The target is the FAD-binding FR-type domain of flavohemoprotein from Bordetella bronchiseptica.

Target sequence: TGWRAFKVVRKTPESAEITSFYLAPADGGATPDYLPGQYVSVRVYVPELGLMQPRQYSLSEAPGMPGQLRISVKREAGSPAGMVSGTLHNRINEGDVLDVSPPQGDFTLD

Starting minibinder: MAGRIEGFSSEQYMKLFRLLYEQLMEALFELSHRDFQLVEEMLEYAYKLALDPDDEEAFERLADVIEEAEGTLAERVLEKAVDEVLQ

Predicted complex (target, then binder):
Amino acid sequence: TGWRAFKVVRKTPESAEITSFYLAPADGGATPDYLPGQYVSVRVYVPELGLMQPRQYSLSEAPGMPGQLRISVKREAGSPAGMVSGTLHNRINEGDVLDVSPPQGDFTLD
Amino acid sequence: MAGRIEGFSSEQYMKLFRLLYEQLMEALFELSHRDFQLVEEMLEYAYKLALDPDDEEAFERLADVIEEAEGTLAERVLEKAVDEVLQ
């Protein structure tokens, strides 16, 4: 009812601070459609806090990888915010599974 | 609202952090992206204050975020957490 398992099918460093994660549904179903400007929530367990901490990441085009979602994660300093980005950068690799929300976003009314 | 949490102990700020997180998770899909970002900032400064309750700069930053959150769902997330700390 919100969270869906996605497998990391590719992890690509883009810069010293930014890494992209390419995600496909782990259940073998269809990747959700989304609109430009939408984002997803991703949650990871942070052992130091004993909590599933969410972060929101913009969805971007995944050229050459149809049927996948792509998020770009900036490594953040500090705690607790840096614990999520650090977990993604250091501990989450290709083949791992993440909980990912449906696409979210503010829809400006006409 | 900042006045309600001024002078909390390390333990009270840690409880605030954890309860803020619980309230965030309950409201996650209802928060705008901006309101989500405000709650993230509240979490950051609550955690810093849990480590050092005398960190005046962190408290000032938290107070600024609380002021920015007035009238938003982020304020309600904070209010629920604070109410529970003070029970």

All structures and binding effects described here were predicted by computation, and none was measured.

## Mutant 1: position 29

Changing binder Phe29 to Glu, in helix 1, was predicted to be strongly deleterious. The ring had rested against target Gly2, Trp3 and Ser101, whereas the glutamate could not be placed reliably. In this parent, a charged side chain was probably a poor replacement for that packing. The starting design remained the parent.

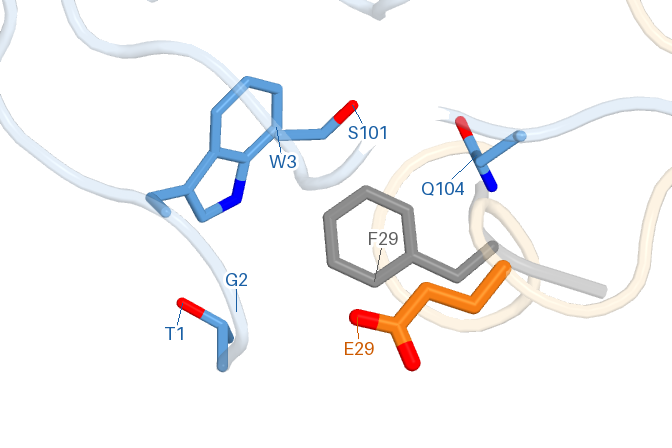
Phe29 to Glu near target Gly2, Trp3 and Ser101, with the old side chain gray, the new one orange and target residues blue. Here and below, any dashes link polar atoms that lie close in one sampled model; some don't hold up in repeat predictions, and the text doesn't count them.

## Mutant 2: position 21

With binder Tyr21 to Asn, in helix 1, predicted affinity rose sharply. Tyrosine had lain along target Leu51 to Pro54, hydrogen bonding to the backbone of Met52 and Gln53. Asparagine kept the Leu51 contact and the Met52 backbone bond, and hydrogen bonded to Gln53. Binder Met25 also reached target Arg43, and binder Leu28 reached target Ser41, suggesting that the smaller residue let the helix settle better. This mutant became the parent.

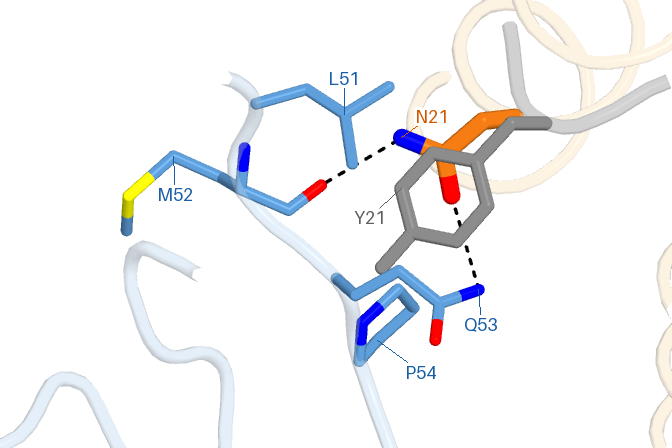
Tyr21 to Asn beside target Leu51, Met52, Gln53 and Pro54.

## Mutant 3: position 28

Binder Leu28 to Pro gave a poorer predicted binder. Proline still touched target Trp3 but lost Ser41, and binder Asn21 left target Leu51. New contacts, including a salt bridge from binder Glu44 to target Arg55, did not compensate. Proline has a short reach and no backbone amide hydrogen, so it may have both loosened the packing and strained helix 1.

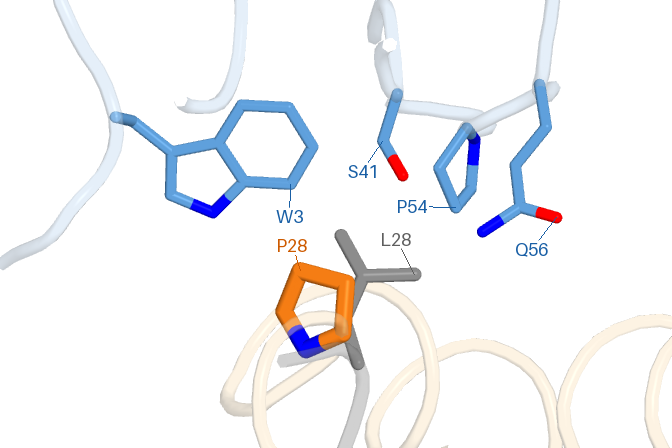
Leu28 to Pro with target Trp3, Ser41, Pro54 and Gln56.

## Mutant 4: positions 28 and 31

Together, binder Leu28 to Tyr and Leu31 to Phe were predicted to be damaging. Tyrosine kept target Trp3, exchanged Ser41 for Ser101 and Gln104, and hydrogen bonded to the Thr1 backbone. Loop residue 31 only grazed target Tyr39 in either form. Although binder Met25 gained contacts, packing was lost at target Gly2, Arg43 and Leu51. The added bulk may have displaced helix 1, but neither edit was tested alone.

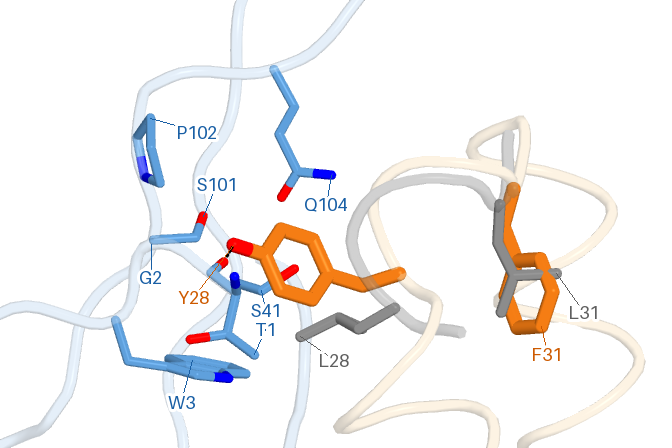
Leu28 to Tyr and Leu31 to Phe, with target Thr1, Trp3, Ser41, Ser101 and Gln104.

## Mutant 5: positions 21 and 32

Predicted affinity fell with binder Asn21 to Val and Ser32 to His. Valine stayed against target Leu51, but its nonpolar side chain could not reproduce the hydrogen bonds to Met52 and Gln53. The histidine, in the loop, merely brushed target Tyr39 and Asp106. The lost bonds seemed the likelier cause, though the edits were not separated.

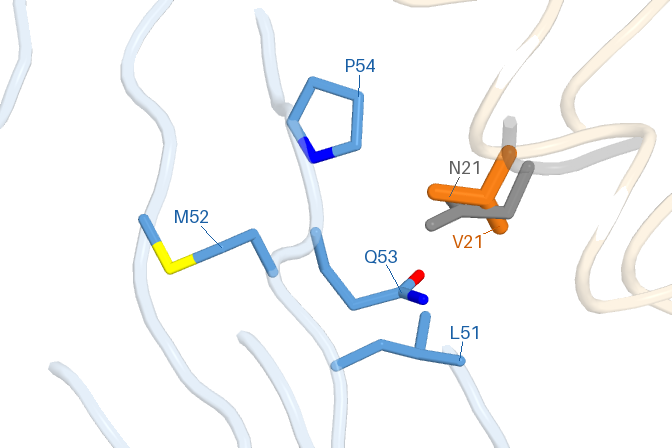
Asn21 to Val beside target Leu51, Met52, Gln53 and Pro54.

## Mutant 6: positions 36 and 40

Binder Phe36 to His and Glu40 to Tyr, both in helix 2, produced a far poorer predicted binder. Phenylalanine had covered target Pro54, Arg55 and Gln56, while histidine held only Gln56, adding a hydrogen bond there. Tyrosine leaned on target Arg55 and Gln56 in place of glutamate's salt bridge to Arg55. Binder Asn21 also lost its bond to target Gln53. Losses of packing and charge pairing plausibly added up.

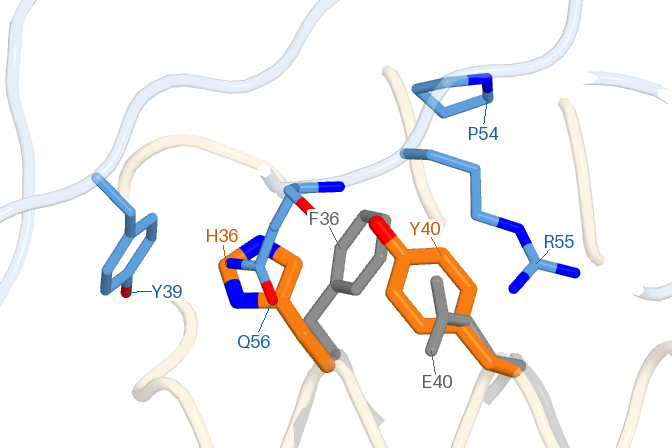
Phe36 to His and Glu40 to Tyr, with target Tyr39, Pro54, Arg55 and Gln56.

## Mutant 7: positions 33 and 43

The helix 2 edits His33 to Arg and Leu43 to Glu were predicted to be beneficial. Arginine preserved the packing and backbone hydrogen bond with target Tyr39, and bonded to Ser58 instead of Gln56. Leucine had hardly reached target Gln53, whereas glutamate hydrogen bonded to it and formed a salt bridge with Arg55. An acid appeared to suit this polar, positive patch, although either edit could have supplied the gain.

Elsewhere, binder Leu28 engaged target Gln104, and binder Phe29 lost contact with target Trp3 and Ser101. Both edits joined Asn21 in the new parent.

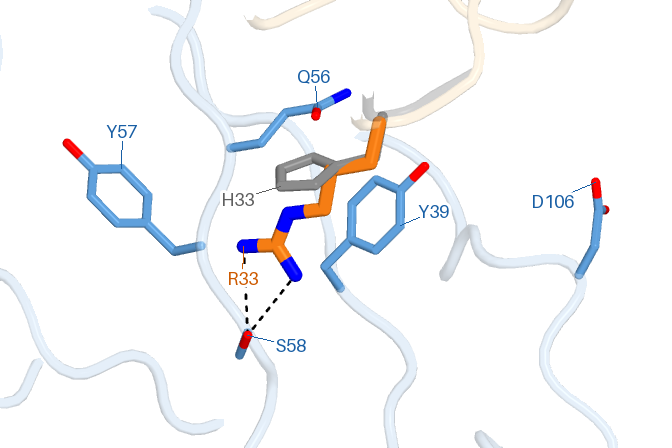
His33 to Arg near target Tyr39, Gln56 and Ser58.

## Mutant 8: position 36

On its own, binder Phe36 to His was predicted to be deleterious. Histidine retained target Pro54 and Gln56 and hydrogen bonded to the latter, but lost Arg55. Among other shifts, the bond between binder Asn21 and target Gln53 disappeared again. The new polar contact was apparently worth less than the coverage of the larger, nonpolar ring.

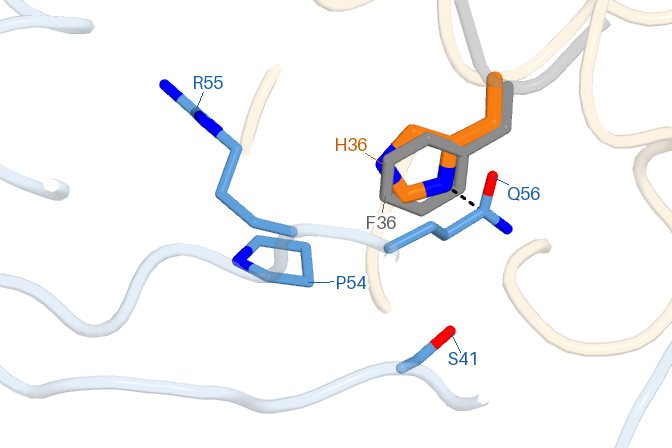
Phe36 to His beside target Pro54, Arg55 and Gln56.

## Mutant 9: positions 29 and 40

Combining binder Phe29 to Glu with Glu40 to Tyr lowered predicted affinity. Residue 29 gave up target Gly2 and Pro102 and found no lasting partner. Tyrosine lay against target Arg55 and hydrogen bonded to it, but a neutral phenol cannot supply a salt bridge. This pair alone could not show which loss mattered more.

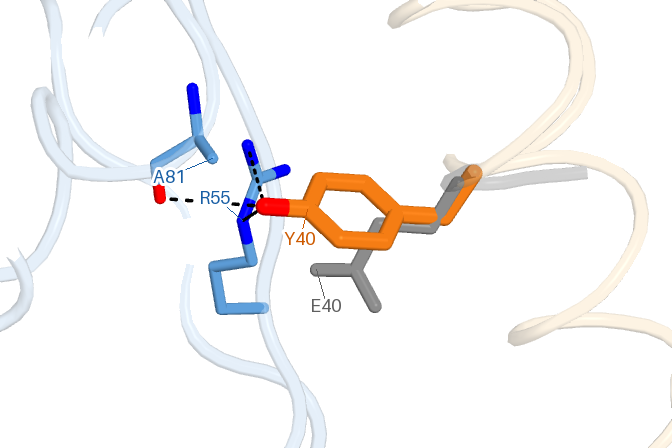
Glu40 to Tyr with target Arg55 and Ala81.

## Mutant 10: positions 3 and 40

Binder Gly3 to Glu with Glu40 to Tyr was predicted to be damaging. Residue 3, in a binder loop, had no stable contact with the target before or after. Tyrosine still touched target Arg55, but the salt bridges to that arginine from binder positions 40 and 43 were gone, which pointed to position 40 as the likelier cause.

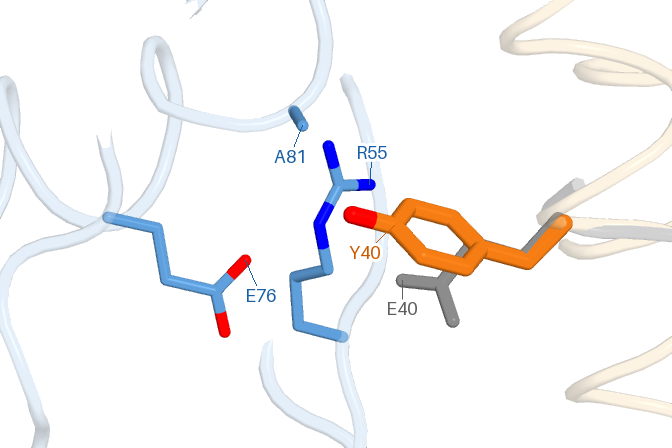
Glu40 to Tyr near target Arg55, Glu76 and Ala81.

## Mutant 11: position 40

Predicted affinity also fell when binder Glu40 to Tyr was made alone. The ring contacted target Arg55 and Ala81, yet Arg55 again lost its salt bridges to binder positions 40 and 43, and binder Leu28 lost its packing with target Gln104. This isolated the edit's cost and suggested that Arg55 was better served by an opposite charge than by an aromatic neighbor.

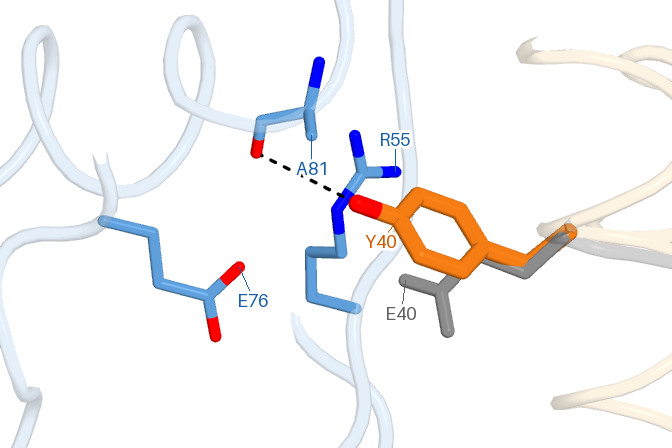
Glu40 to Tyr with target Arg55, Glu76 and Ala81.

## Mutant 12: positions 40 and 43

Binder Glu40 to Asp and Glu43 to Ser were predicted to be severely damaging. Aspartate kept the salt bridge to target Arg55 but no longer packed against it, and serine lost hold of both Gln53 and Arg55. Retaining a charge at position 40 was therefore not enough. The reach of the glutamates and the charge at 43 may both have mattered.

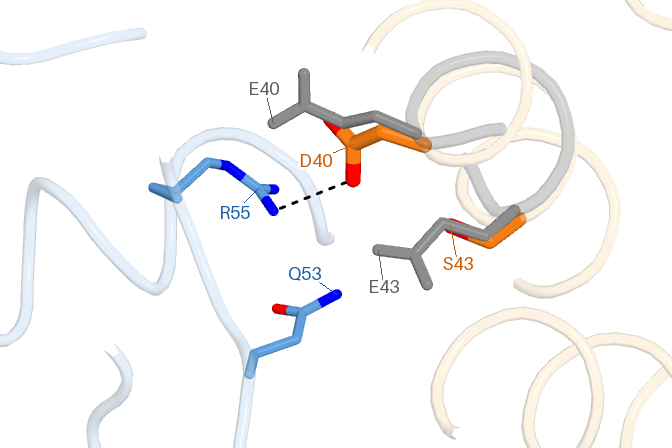
Glu40 to Asp and Glu43 to Ser, with target Gln53 and Arg55.

## Mutant 13: positions 25 and 40

The mutant carrying Met25 to Trp and Glu40 to Tyr was a poorer predicted binder. In helix 1, tryptophan kept target Arg43, Met52 and Pro54 and traded Trp3 for Gln53. Binder Asn21 lost its bond to the target Met52 backbone, and binder Leu28 left target Gln104, perhaps through crowding. Because the tyrosine again removed a salt bridge to target Arg55, the tryptophan's own effect remained unclear.

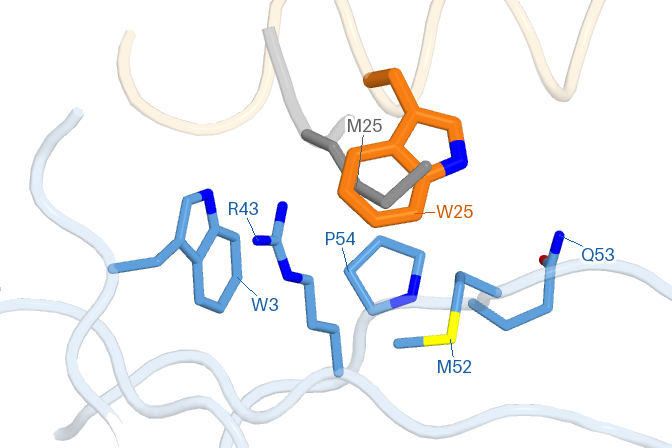
Met25 to Trp among target Trp3, Arg43, Met52, Gln53 and Pro54.

## Mutant 14: position 36

Binder Phe36 to Met was predicted to be deleterious. Methionine kept target Gln56 and picked up Tyr39, but left Pro54 and Arg55. Taken with the histidine result, this suggested that neither hydrophobicity nor a ring sufficed alone, and that the site favored phenylalanine's broad, nonpolar face.

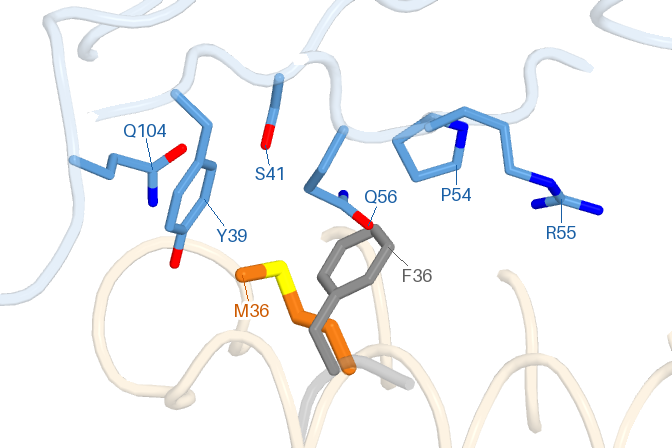
Phe36 to Met near target Tyr39, Pro54, Arg55 and Gln56.

## Mutant 15: positions 31 and 43

With binder Leu31 to Tyr and Glu43 to Ile, predicted affinity fell steeply. The loop residue lost only a glancing contact with target Tyr39. Isoleucine skimmed target Gln53, forming neither the hydrogen bond to it nor the salt bridge to Arg55, and binder Glu40 stopped packing against that arginine. As in mutant 12, a large drop accompanied removal of binder Glu43, which implicated that residue without isolating it.

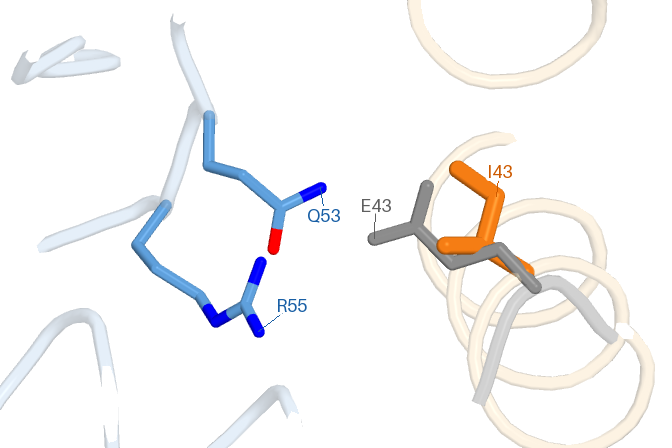
Glu43 to Ile beside target Gln53 and Arg55.

## Mutant 16: positions 28 and 36

Binder Leu28 to Asp plus Phe36 to His made a poorer predicted binder. Aspartate kept none of leucine's contacts with target Trp3, Ser101 and Gln104, and histidine touched only target Gln56. A short, charged residue was probably ill suited to packing against target Trp3, although the histidine had already been unfavorable alone.

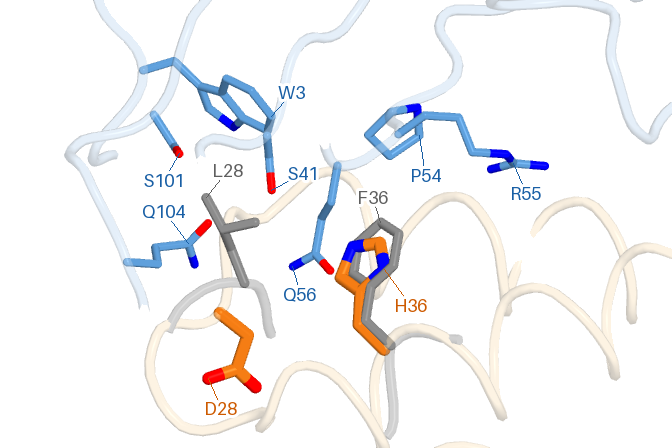
Leu28 to Asp and Phe36 to His, with target Trp3, Pro54, Gln56, Ser101 and Gln104.

## Mutant 17: positions 28 and 29

Binder Leu28 to Ile with Phe29 to Glu was predicted to be neutral. Isoleucine preserved the packing with target Trp3 and Ser101 and the backbone hydrogen bond to Gln104, while glutamate only skirted target Gly2, Pro102 and Gln104. The contrast with mutant 1 may have arisen because binder Phe29 had already left target Trp3 and Ser101 in this parent, though isoleucine could also have compensated. Neither edit was kept.

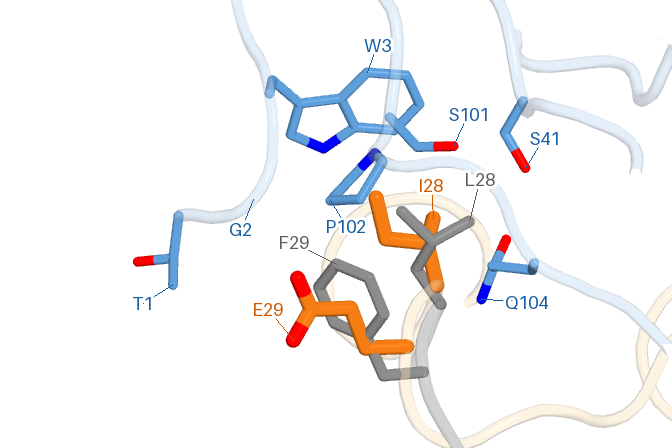
Leu28 to Ile and Phe29 to Glu, with target Gly2, Trp3, Ser101, Pro102 and Gln104.

## Mutant 18: positions 40 and 83

Pairing binder Glu40 to Tyr with Asp83 to Glu reduced predicted affinity. Residue 83, in helix 4, made no persistent target contact in either form. Tyrosine again rested against target Arg55 without a salt bridge, which probably accounted for the decline.

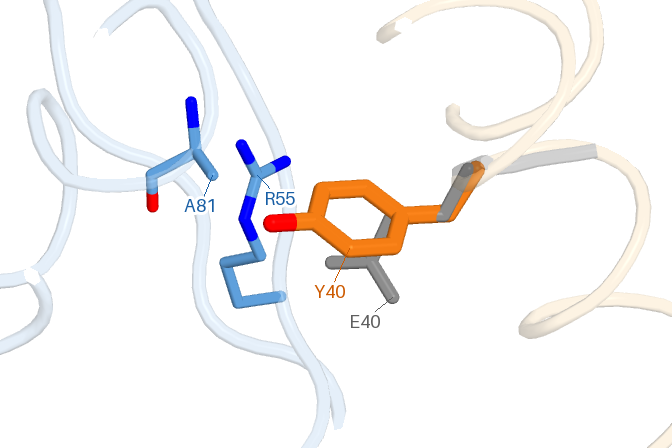
Glu40 to Tyr beside target Arg55 and Ala81.

## The best design and what the predictions favored

Mutant 7 was the best design, a far better predicted binder than the start, with a confidently modelled interface. It carried Tyr21 to Asn, His33 to Arg and Leu43 to Glu.

Final sequence: MAGRIEGFSSEQYMKLFRLLNEQLMEALFELSRRDFQLVEEMEEYAYKLALDPDDEEAFERLADVIEEAEGTLAERVLEKAVDEVLQ

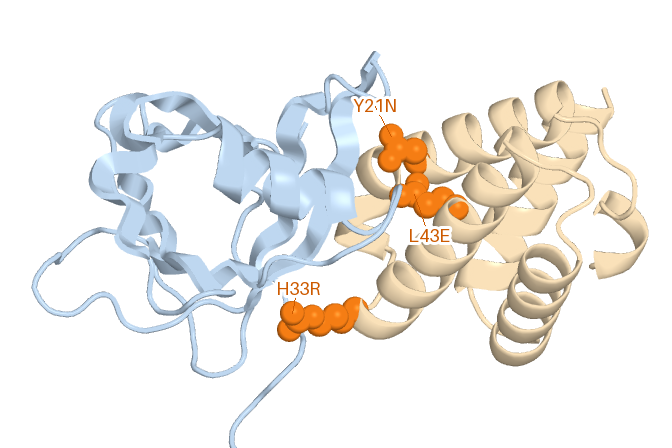
The final complex, with the target pale blue, the binder pale orange and side chains that differ from the start as orange spheres.

On binder helix 2, the predictions favored glutamates at 40 and 43 around target Arg55, with Glu43 also bonding to target Gln53, and phenylalanine at 36 across target Pro54 to Gln56. Arginine at 33, against target Tyr39 and Ser58, was favored jointly with Glu43.

On binder helix 1, they favored a compact hydrogen-bonding residue at 21 for target Met52 and Gln53, and a branched aliphatic residue at 28 for target Trp3 and Ser101. Binder Met25 spanned target Trp3, Arg43, Met52 and Pro54, while the need for Phe29 appeared to depend on its surroundings. Binder Phe17, Leu24, Glu44 and Tyr47 also made contact but were never varied.

The changes to avoid, on these predictions, were tyrosine at binder position 21 or 40, histidine or methionine at 36, and proline at 28. Paired edits also argued against serine or isoleucine at 43, valine at 21, and tyrosine or aspartate at 28. The most consistent preference was for long acidic side chains facing target Arg55.